Side-chain choices for a minibinder against an Acetobacteraceae lipoprotein domain

The binder covers a surface of strands and proline-rich loops, including the C-terminal tail, on an ABC-type transport auxiliary lipoprotein component domain-containing protein from Acetobacteraceae.

Target sequence: MRVLPLTVSAFMLVTLSGCASPPLRFYTLGAPAISHDDSTLPANAPVIAIARVNLPDYLDTQDMIVRDGSQLERSASGRWGSRLSQGITDLITAHLAKSWPSCLVTTQSQSITTPDVRLVINITRLDLDSQGQGTLEADWAFVPRDENHPVLKNRGIFSVRGAVSSDMENADLTRNLVQQLASRLAQTQPTP

The starting minibinder has 63 residues and meets this surface with its first and third helices.

Starting sequence: SEELTEEEYEYLLAQFRDQMHDMYGMDDEEFAEYLKTPEGRKEFADYIEFMQYMYRLFYGKRQ

Backbone model:
Amino acid sequence: MRVLPLTVSAFMLVTLSGCASPPLRFYTLGAPAISHDDSTLPANAPVIAIARVNLPDYLDTQDMIVRDGSQLERSASGRWGSRLSQGITDLITAHLAKSWPSCLVTTQSQSITTPDVRLVINITRLDLDSQGQGTLEADWAFVPRDENHPVLKNRGIFSVRGAVSSDMENADLTRNLVQQLASRLAQTQPTP
Amino acid sequence: SEELTEEEYEYLLAQFRDQMHDMYGMDDEEFAEYLKTPEGRKEFADYIEFMQYMYRLFYGKRQ
């Protein structure tokens, strides 16, 4: 008499539960509302166009990322509402529009109007680490329409400390770093 | 647009110094030495010209 070798099949009946994951939550950096009231800018108001921000490729997604040395951890529960480069560009544009109320500040959508100044921003580093250190490194250039004027080039490093134990905290720290960059960009305005 | 007043020059110099502090971590002594170099003088001249362009853009009555 031979016992059937089906005892291995009984081990394969381990049920896998936990197929239901919580719904994804979507986060935005927010764009502060600007008030132009019913006052319109004059027809000859300067036009400042913000080019889409350049990011490292691994960041230019909807994934919310925390760095741990050479490791990158994607959030399982949260996403950006749009590609991160777009969200950053929108926040900077809204910030600068508020800072420069006499200018038409817009994203570089290739409208029918050639801008008087283009702002080109290259974010070379945007890290939130597992220790709660946030760092943004960027270089940027203000490019006049008239090629007879020099390009103004700058760079900066911005920091924040805070908890990164949730997606909302990730979004809050990211917003803070981008707002620091936007505030530095706004300082390029001449005073009367 | 031709010539800066002393007050305008001092303002632009202070602003440029602040940018060099922020951008490169220059202290005041390093900044003073930088301005003596051809590269430093050109960068400051370019800064002045850009800021004058922005001033005319924001406040000028062109057109």

All structures and binding effects described here come from computer prediction, and none from an experiment. Each design makes one substitution in the incumbent, the best design so far.

1. Does it matter where a side chain branches, as tested by L57I in helix 3? Result: The substitution is predicted to be tolerated, and the incumbent stays. Binder Leu57 rests against target Pro46 and Asp116, whereas isoleucine reaches only Pro46. Binder Phe58 also loses touch with target Ile48, but these losses appear to cost little.

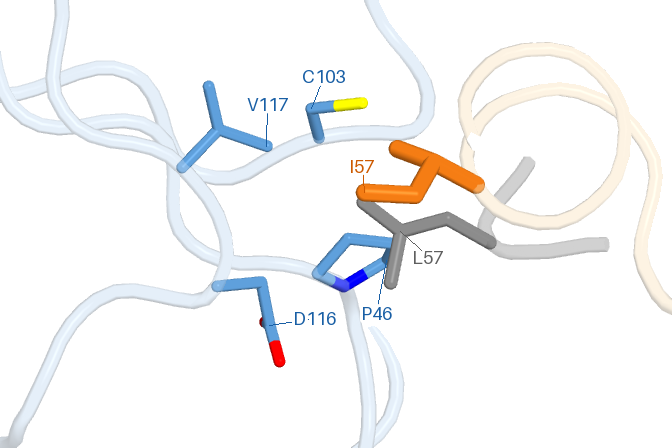
L57I beside target Pro46 and Asp116, with the old side chain gray, the new one orange and target residues blue. Throughout, dashed lines are the polar contacts of just the one model drawn; the text follows the consensus of the predictions, so the two can differ.

2. What does a positive charge do at the same position, in L57K? Result: Predicted affinity decreases. Leucine lies against target Pro46 and Asp116, but the lysine design cannot be placed reliably on the target, so its contacts are unknown. Since isoleucine is tolerated, the position probably prefers a nonpolar side chain despite the nearby aspartate.

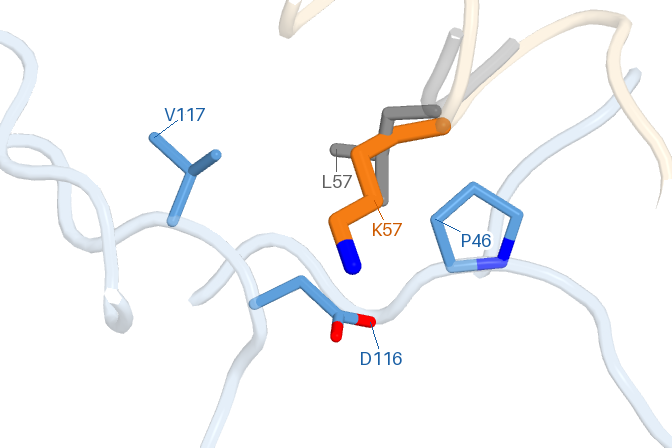
L57K with target Pro46, Asp116 and Val117.

3. What follows when D22Q trades an acid in helix 1 for a longer, neutral amide? Result: This is predicted to boost binding, and the design becomes the incumbent. A salt bridge to target Arg184 gives way to a hydrogen bond with the same residue. Elsewhere, binder Phe50 gains target Thr188, while binder Phe58 loses target Ile48. These exchanges do not clearly explain the gain.

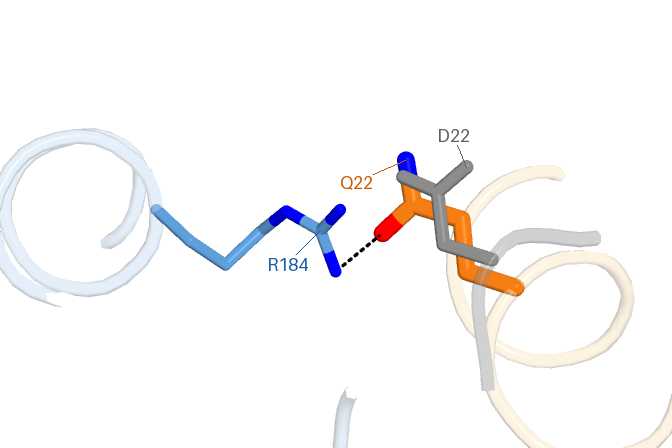
D22Q with target Arg184.

4. How does leucine compare with tyrosine in helix 3, in Y53L? Result: The substitution is predicted to be damaging. Binder Tyr53 hydrogen-bonds to the backbone of target Asp116 and touches target Val117, Pro144 and His149. Leucine keeps only Pro144 and His149, which suggests that the reach of the ring and its hydroxyl matter.

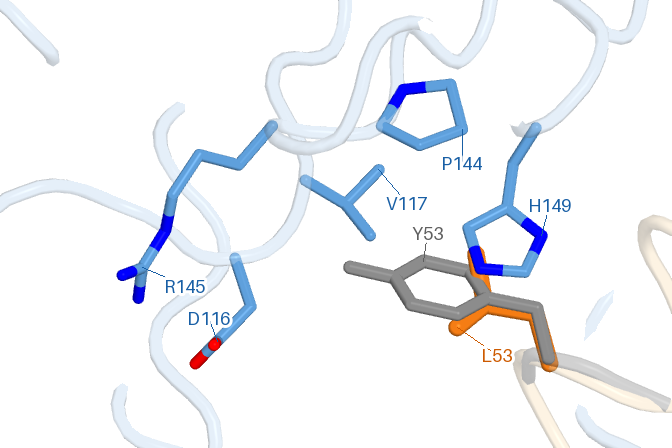
Y53L among target Asp116, Val117, Pro144 and His149.

5. What if D46Y replaces a small acid earlier in helix 3 with an aromatic ring? Result: It is predicted to diminish binding. Both side chains touch target Pro150, and with tyrosine present, binder Phe50 and Phe58 regain target Pro150 and Ile48, respectively. The contacts leave the decline unexplained, a reminder that added contact need not mean a better design.

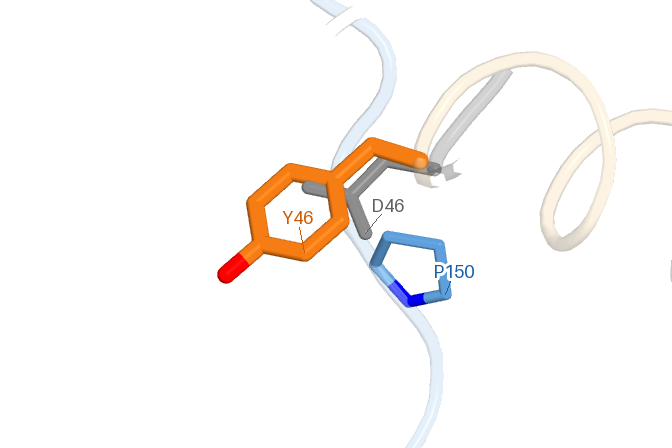
D46Y next to target Pro150.

6. How does a flexible chain fare in place of a ring in the middle of helix 3, in F50M? Result: Predicted affinity decreases. Binder Phe50 nestles among target Phe142, Pro144, Leu152 and Thr188. Methionine keeps most of these neighbours, exchanging Thr188 for target Pro150. A broad, rigid ring probably fills this largely hydrophobic patch better.

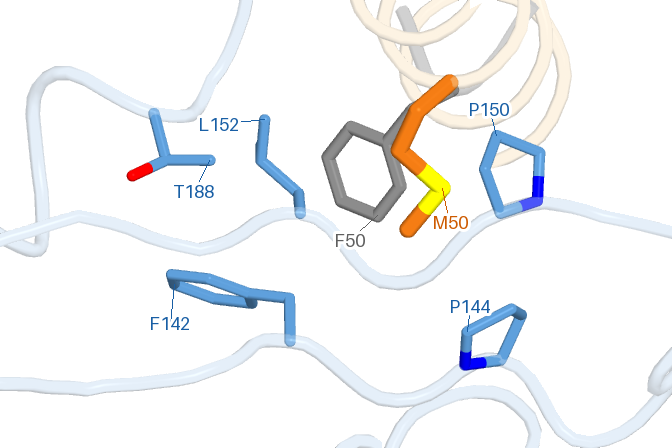
F50M among target Phe142, Pro144, Pro150, Leu152 and Thr188.

7. What happens when Q19I puts a nonpolar side chain in place of an amide in helix 1? Result: Predicted affinity increases, and Q19I joins D22Q in the incumbent. Like the glutamine it replaces, isoleucine leans on target Asn154. Binder Gln22 now hydrogen-bonds to that asparagine, and binder Phe58 recovers target Ile48. The less flexible isoleucine may help settle the helix against the target strand.

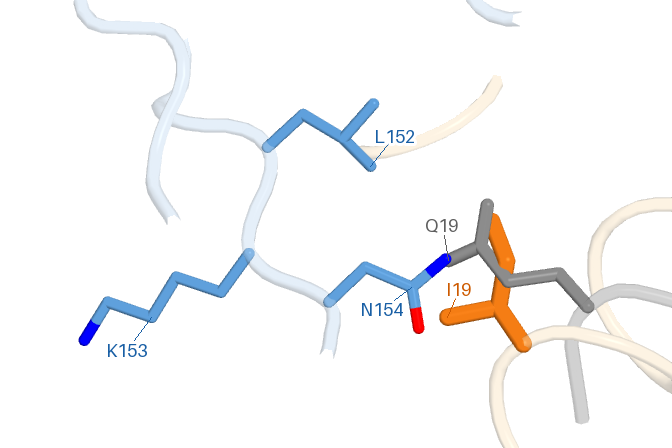
Q19I alongside target Leu152, Lys153 and Asn154.

8. What does a compact, branched side chain do in helix 3, in F50L? Result: It is predicted to diminish binding greatly. Where phenylalanine touches target Phe142, Pro144, Leu152 and Thr188, leucine retains only Pro144. Binder Glu8 and Tyr11 gain contact with the target's tail, but binder Met54 and Tyr55 lose contacts there, and binder Gln22 loses its bond to target Asn154. An underfilled patch may shift the whole binder.

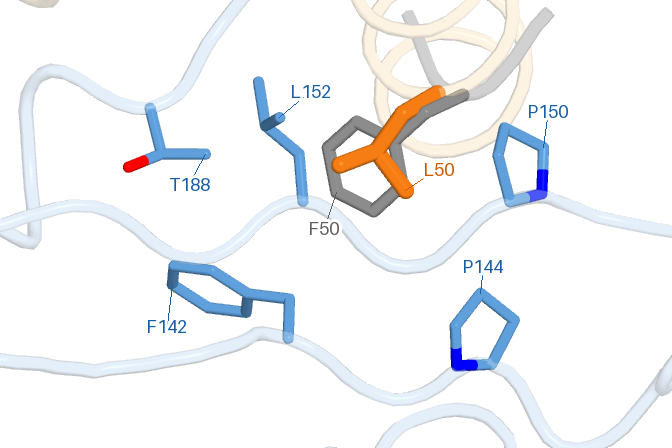
F50L with target Phe142, Pro144, Leu152 and Thr188.

9. How does the design respond to arginine near the end of helix 3, in F58R? Result: Predicted affinity decreases sharply. Binder Phe58 sits in a pocket formed by target Ile48, Trp100, Cys103, Gln189 and Pro190. The arginine design yields no dependable bound arrangement, plausibly because burying a charge in such nonpolar surroundings is costly.

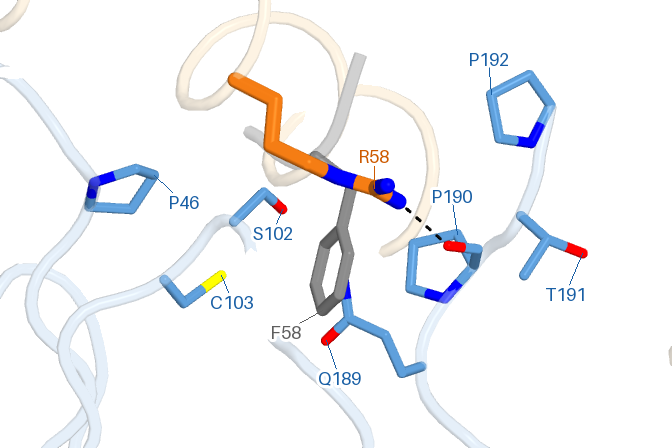
F58R near target Cys103, Gln189 and Pro190.

10. What about a smaller, polar ring in helix 3, in Y53H? Result: This is predicted to be severely damaging. Histidine still touches target Pro144 and His149 and adds a hydrogen bond to the latter. However, tyrosine's bond to the backbone of target Asp116 disappears, as does a salt bridge from binder Arg62 to that aspartate. Together with Y53L, this points to the value of the backbone bond.

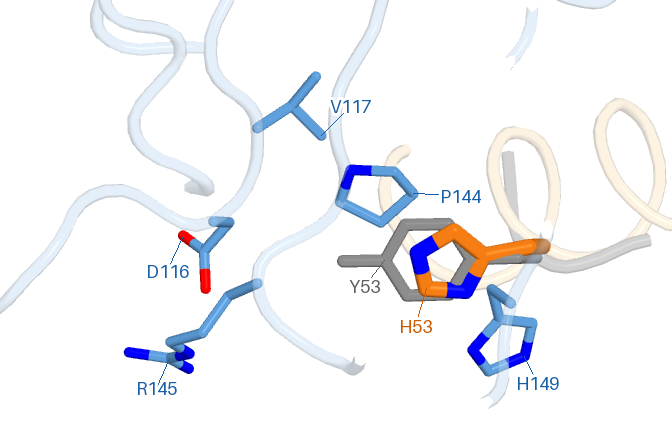
Y53H with target Asp116, Pro144 and His149.

11. What is the effect of a small, uncharged side chain late in helix 3, in F58S? Result: A large decrease in affinity is predicted. The binder's placement is too uncertain to assign new contacts. Serine presumably leaves empty the space that phenylalanine fills between target Trp100, Pro190 and their neighbours, so avoiding a charge seems insufficient here.

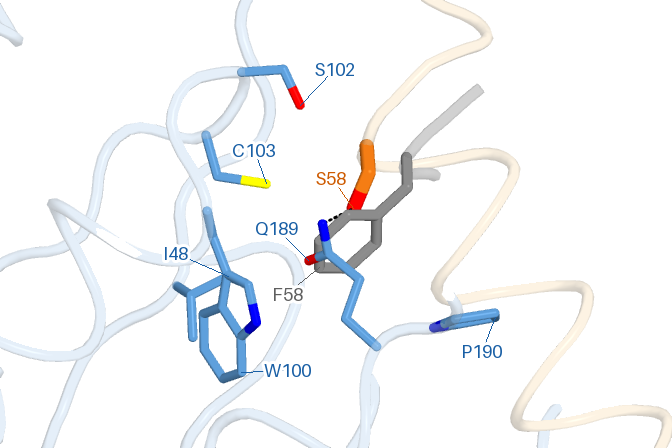
F58S among target Ile48, Trp100, Cys103 and Pro190.

12. Does removing a positive charge from helix 3 with R56T make a difference? Result: Predicted affinity is essentially unchanged, and the incumbent keeps its arginine. Binder Arg56 only grazes target His149, and threonine makes no lasting contact, as fits a position at the edge of the interface.

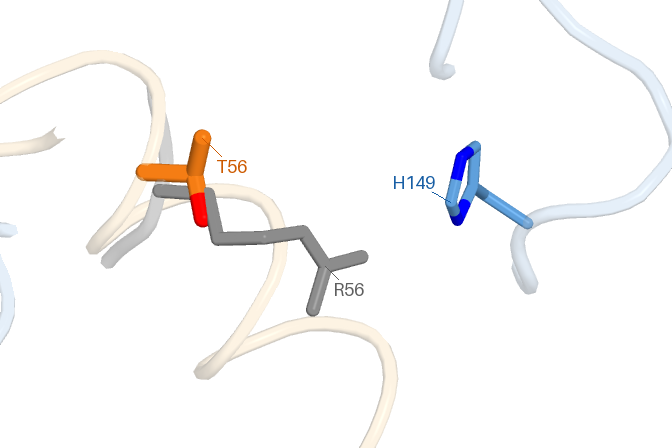
R56T near target His149.

13. What comes of shortening the amide in helix 1 by one carbon, in Q22N? Result: The substitution is predicted to be advantageous and is carried into the incumbent. Asparagine preserves the hydrogen bond to target Asn154 and lies against target Arg155, where glutamine has a backbone hydrogen bond. The salt bridge between binder Arg62 and target Asp116 is lost. The shorter amide may be easier to hold in place, though the contacts alone do not settle the reason.

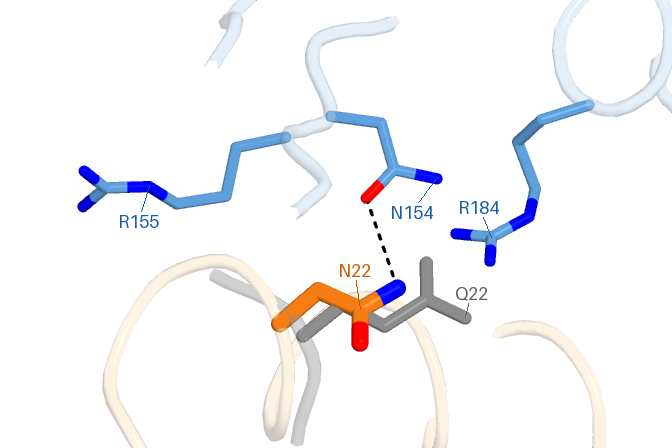
Q22N with target Asn154, Arg155 and Arg184.

14. How does methionine serve in place of a helix 3 tyrosine, in Y55M? Result: It is predicted to diminish binding. Binder Tyr55 spans target Pro190 and Pro192, while methionine meets only Pro190. Binder Phe50, Phe58 and Tyr59 also lose target Thr188, Pro190 and Thr191, respectively. Aromatic rings stack well on proline, so this tyrosine may steady the target's tail for its neighbours.

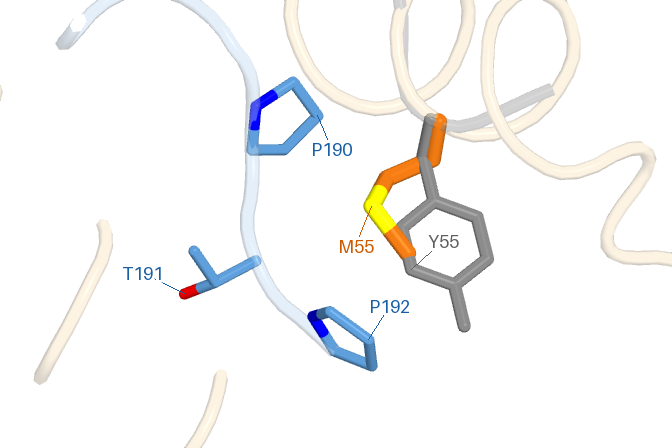
Y55M beside target Pro190, Thr191 and Pro192.

15. What does adding a hydroxyl to a helix 3 ring do, in F58Y? Result: Predicted affinity decreases. Tyrosine keeps target Trp100, Cys103 and Gln189 and hydrogen-bonds to the backbone of target Thr188, but gives up target Ile48 and Pro190. Binder Tyr11 and Met51 gain contacts, while binder Phe50, Met54 and Tyr55 lose some. Accommodating the hydroxyl seems to cost more in packing than the new bond repays.

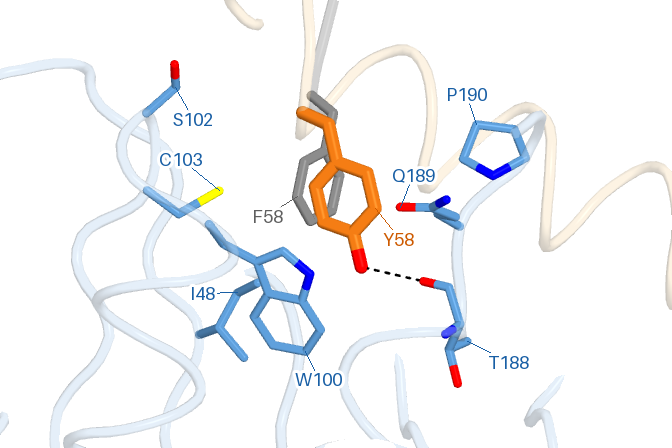
F58Y among target Ile48, Trp100, Cys103, Thr188, Gln189 and Pro190.

The best overall is design 13, which differs from the start by Q19I and D22N, the latter reached through glutamine. Its predicted binding is far better than that of the starting design, and its interface is modelled with confidence.

Final sequence: SEELTEEEYEYLLAQFRDIMHNMYGMDDEEFAEYLKTPEGRKEFADYIEFMQYMYRLFYGKRQ

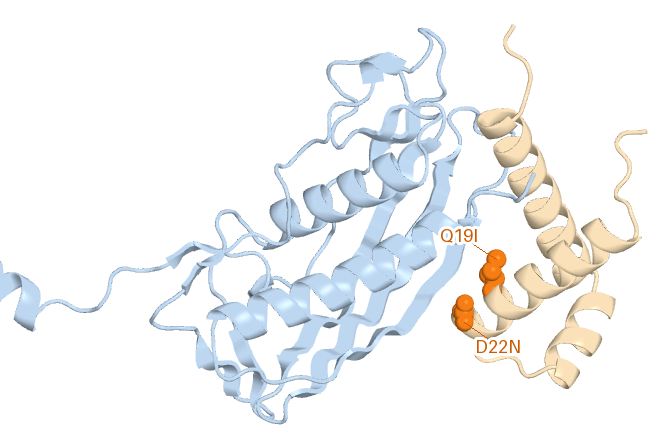
The final complex, with the target pale blue, the binder pale orange and the substituted side chains Ile19 and Asn22 as orange spheres.

What, then, does this target want from a binder? The predictions favor an aromatic face on helix 3. They prefer phenylalanine at binder position 50, against target Phe142, Pro144 and Leu152, and again at position 58, in the pocket by target Trp100. They prefer tyrosine at binder position 53, where it reaches the backbone of target Asp116, and at position 55, across the prolines of the target's tail. Binder position 57 accepts leucine or isoleucine, and position 56 tolerates losing its charge.

On helix 1, the predictions favor isoleucine at position 19 and a neutral amide, preferably asparagine, at position 22, both beside target Asn154. They argue against smaller or nonaromatic replacements for the rings above, a positive charge at binder position 57 or 58, and tyrosine at binder position 46 or 58.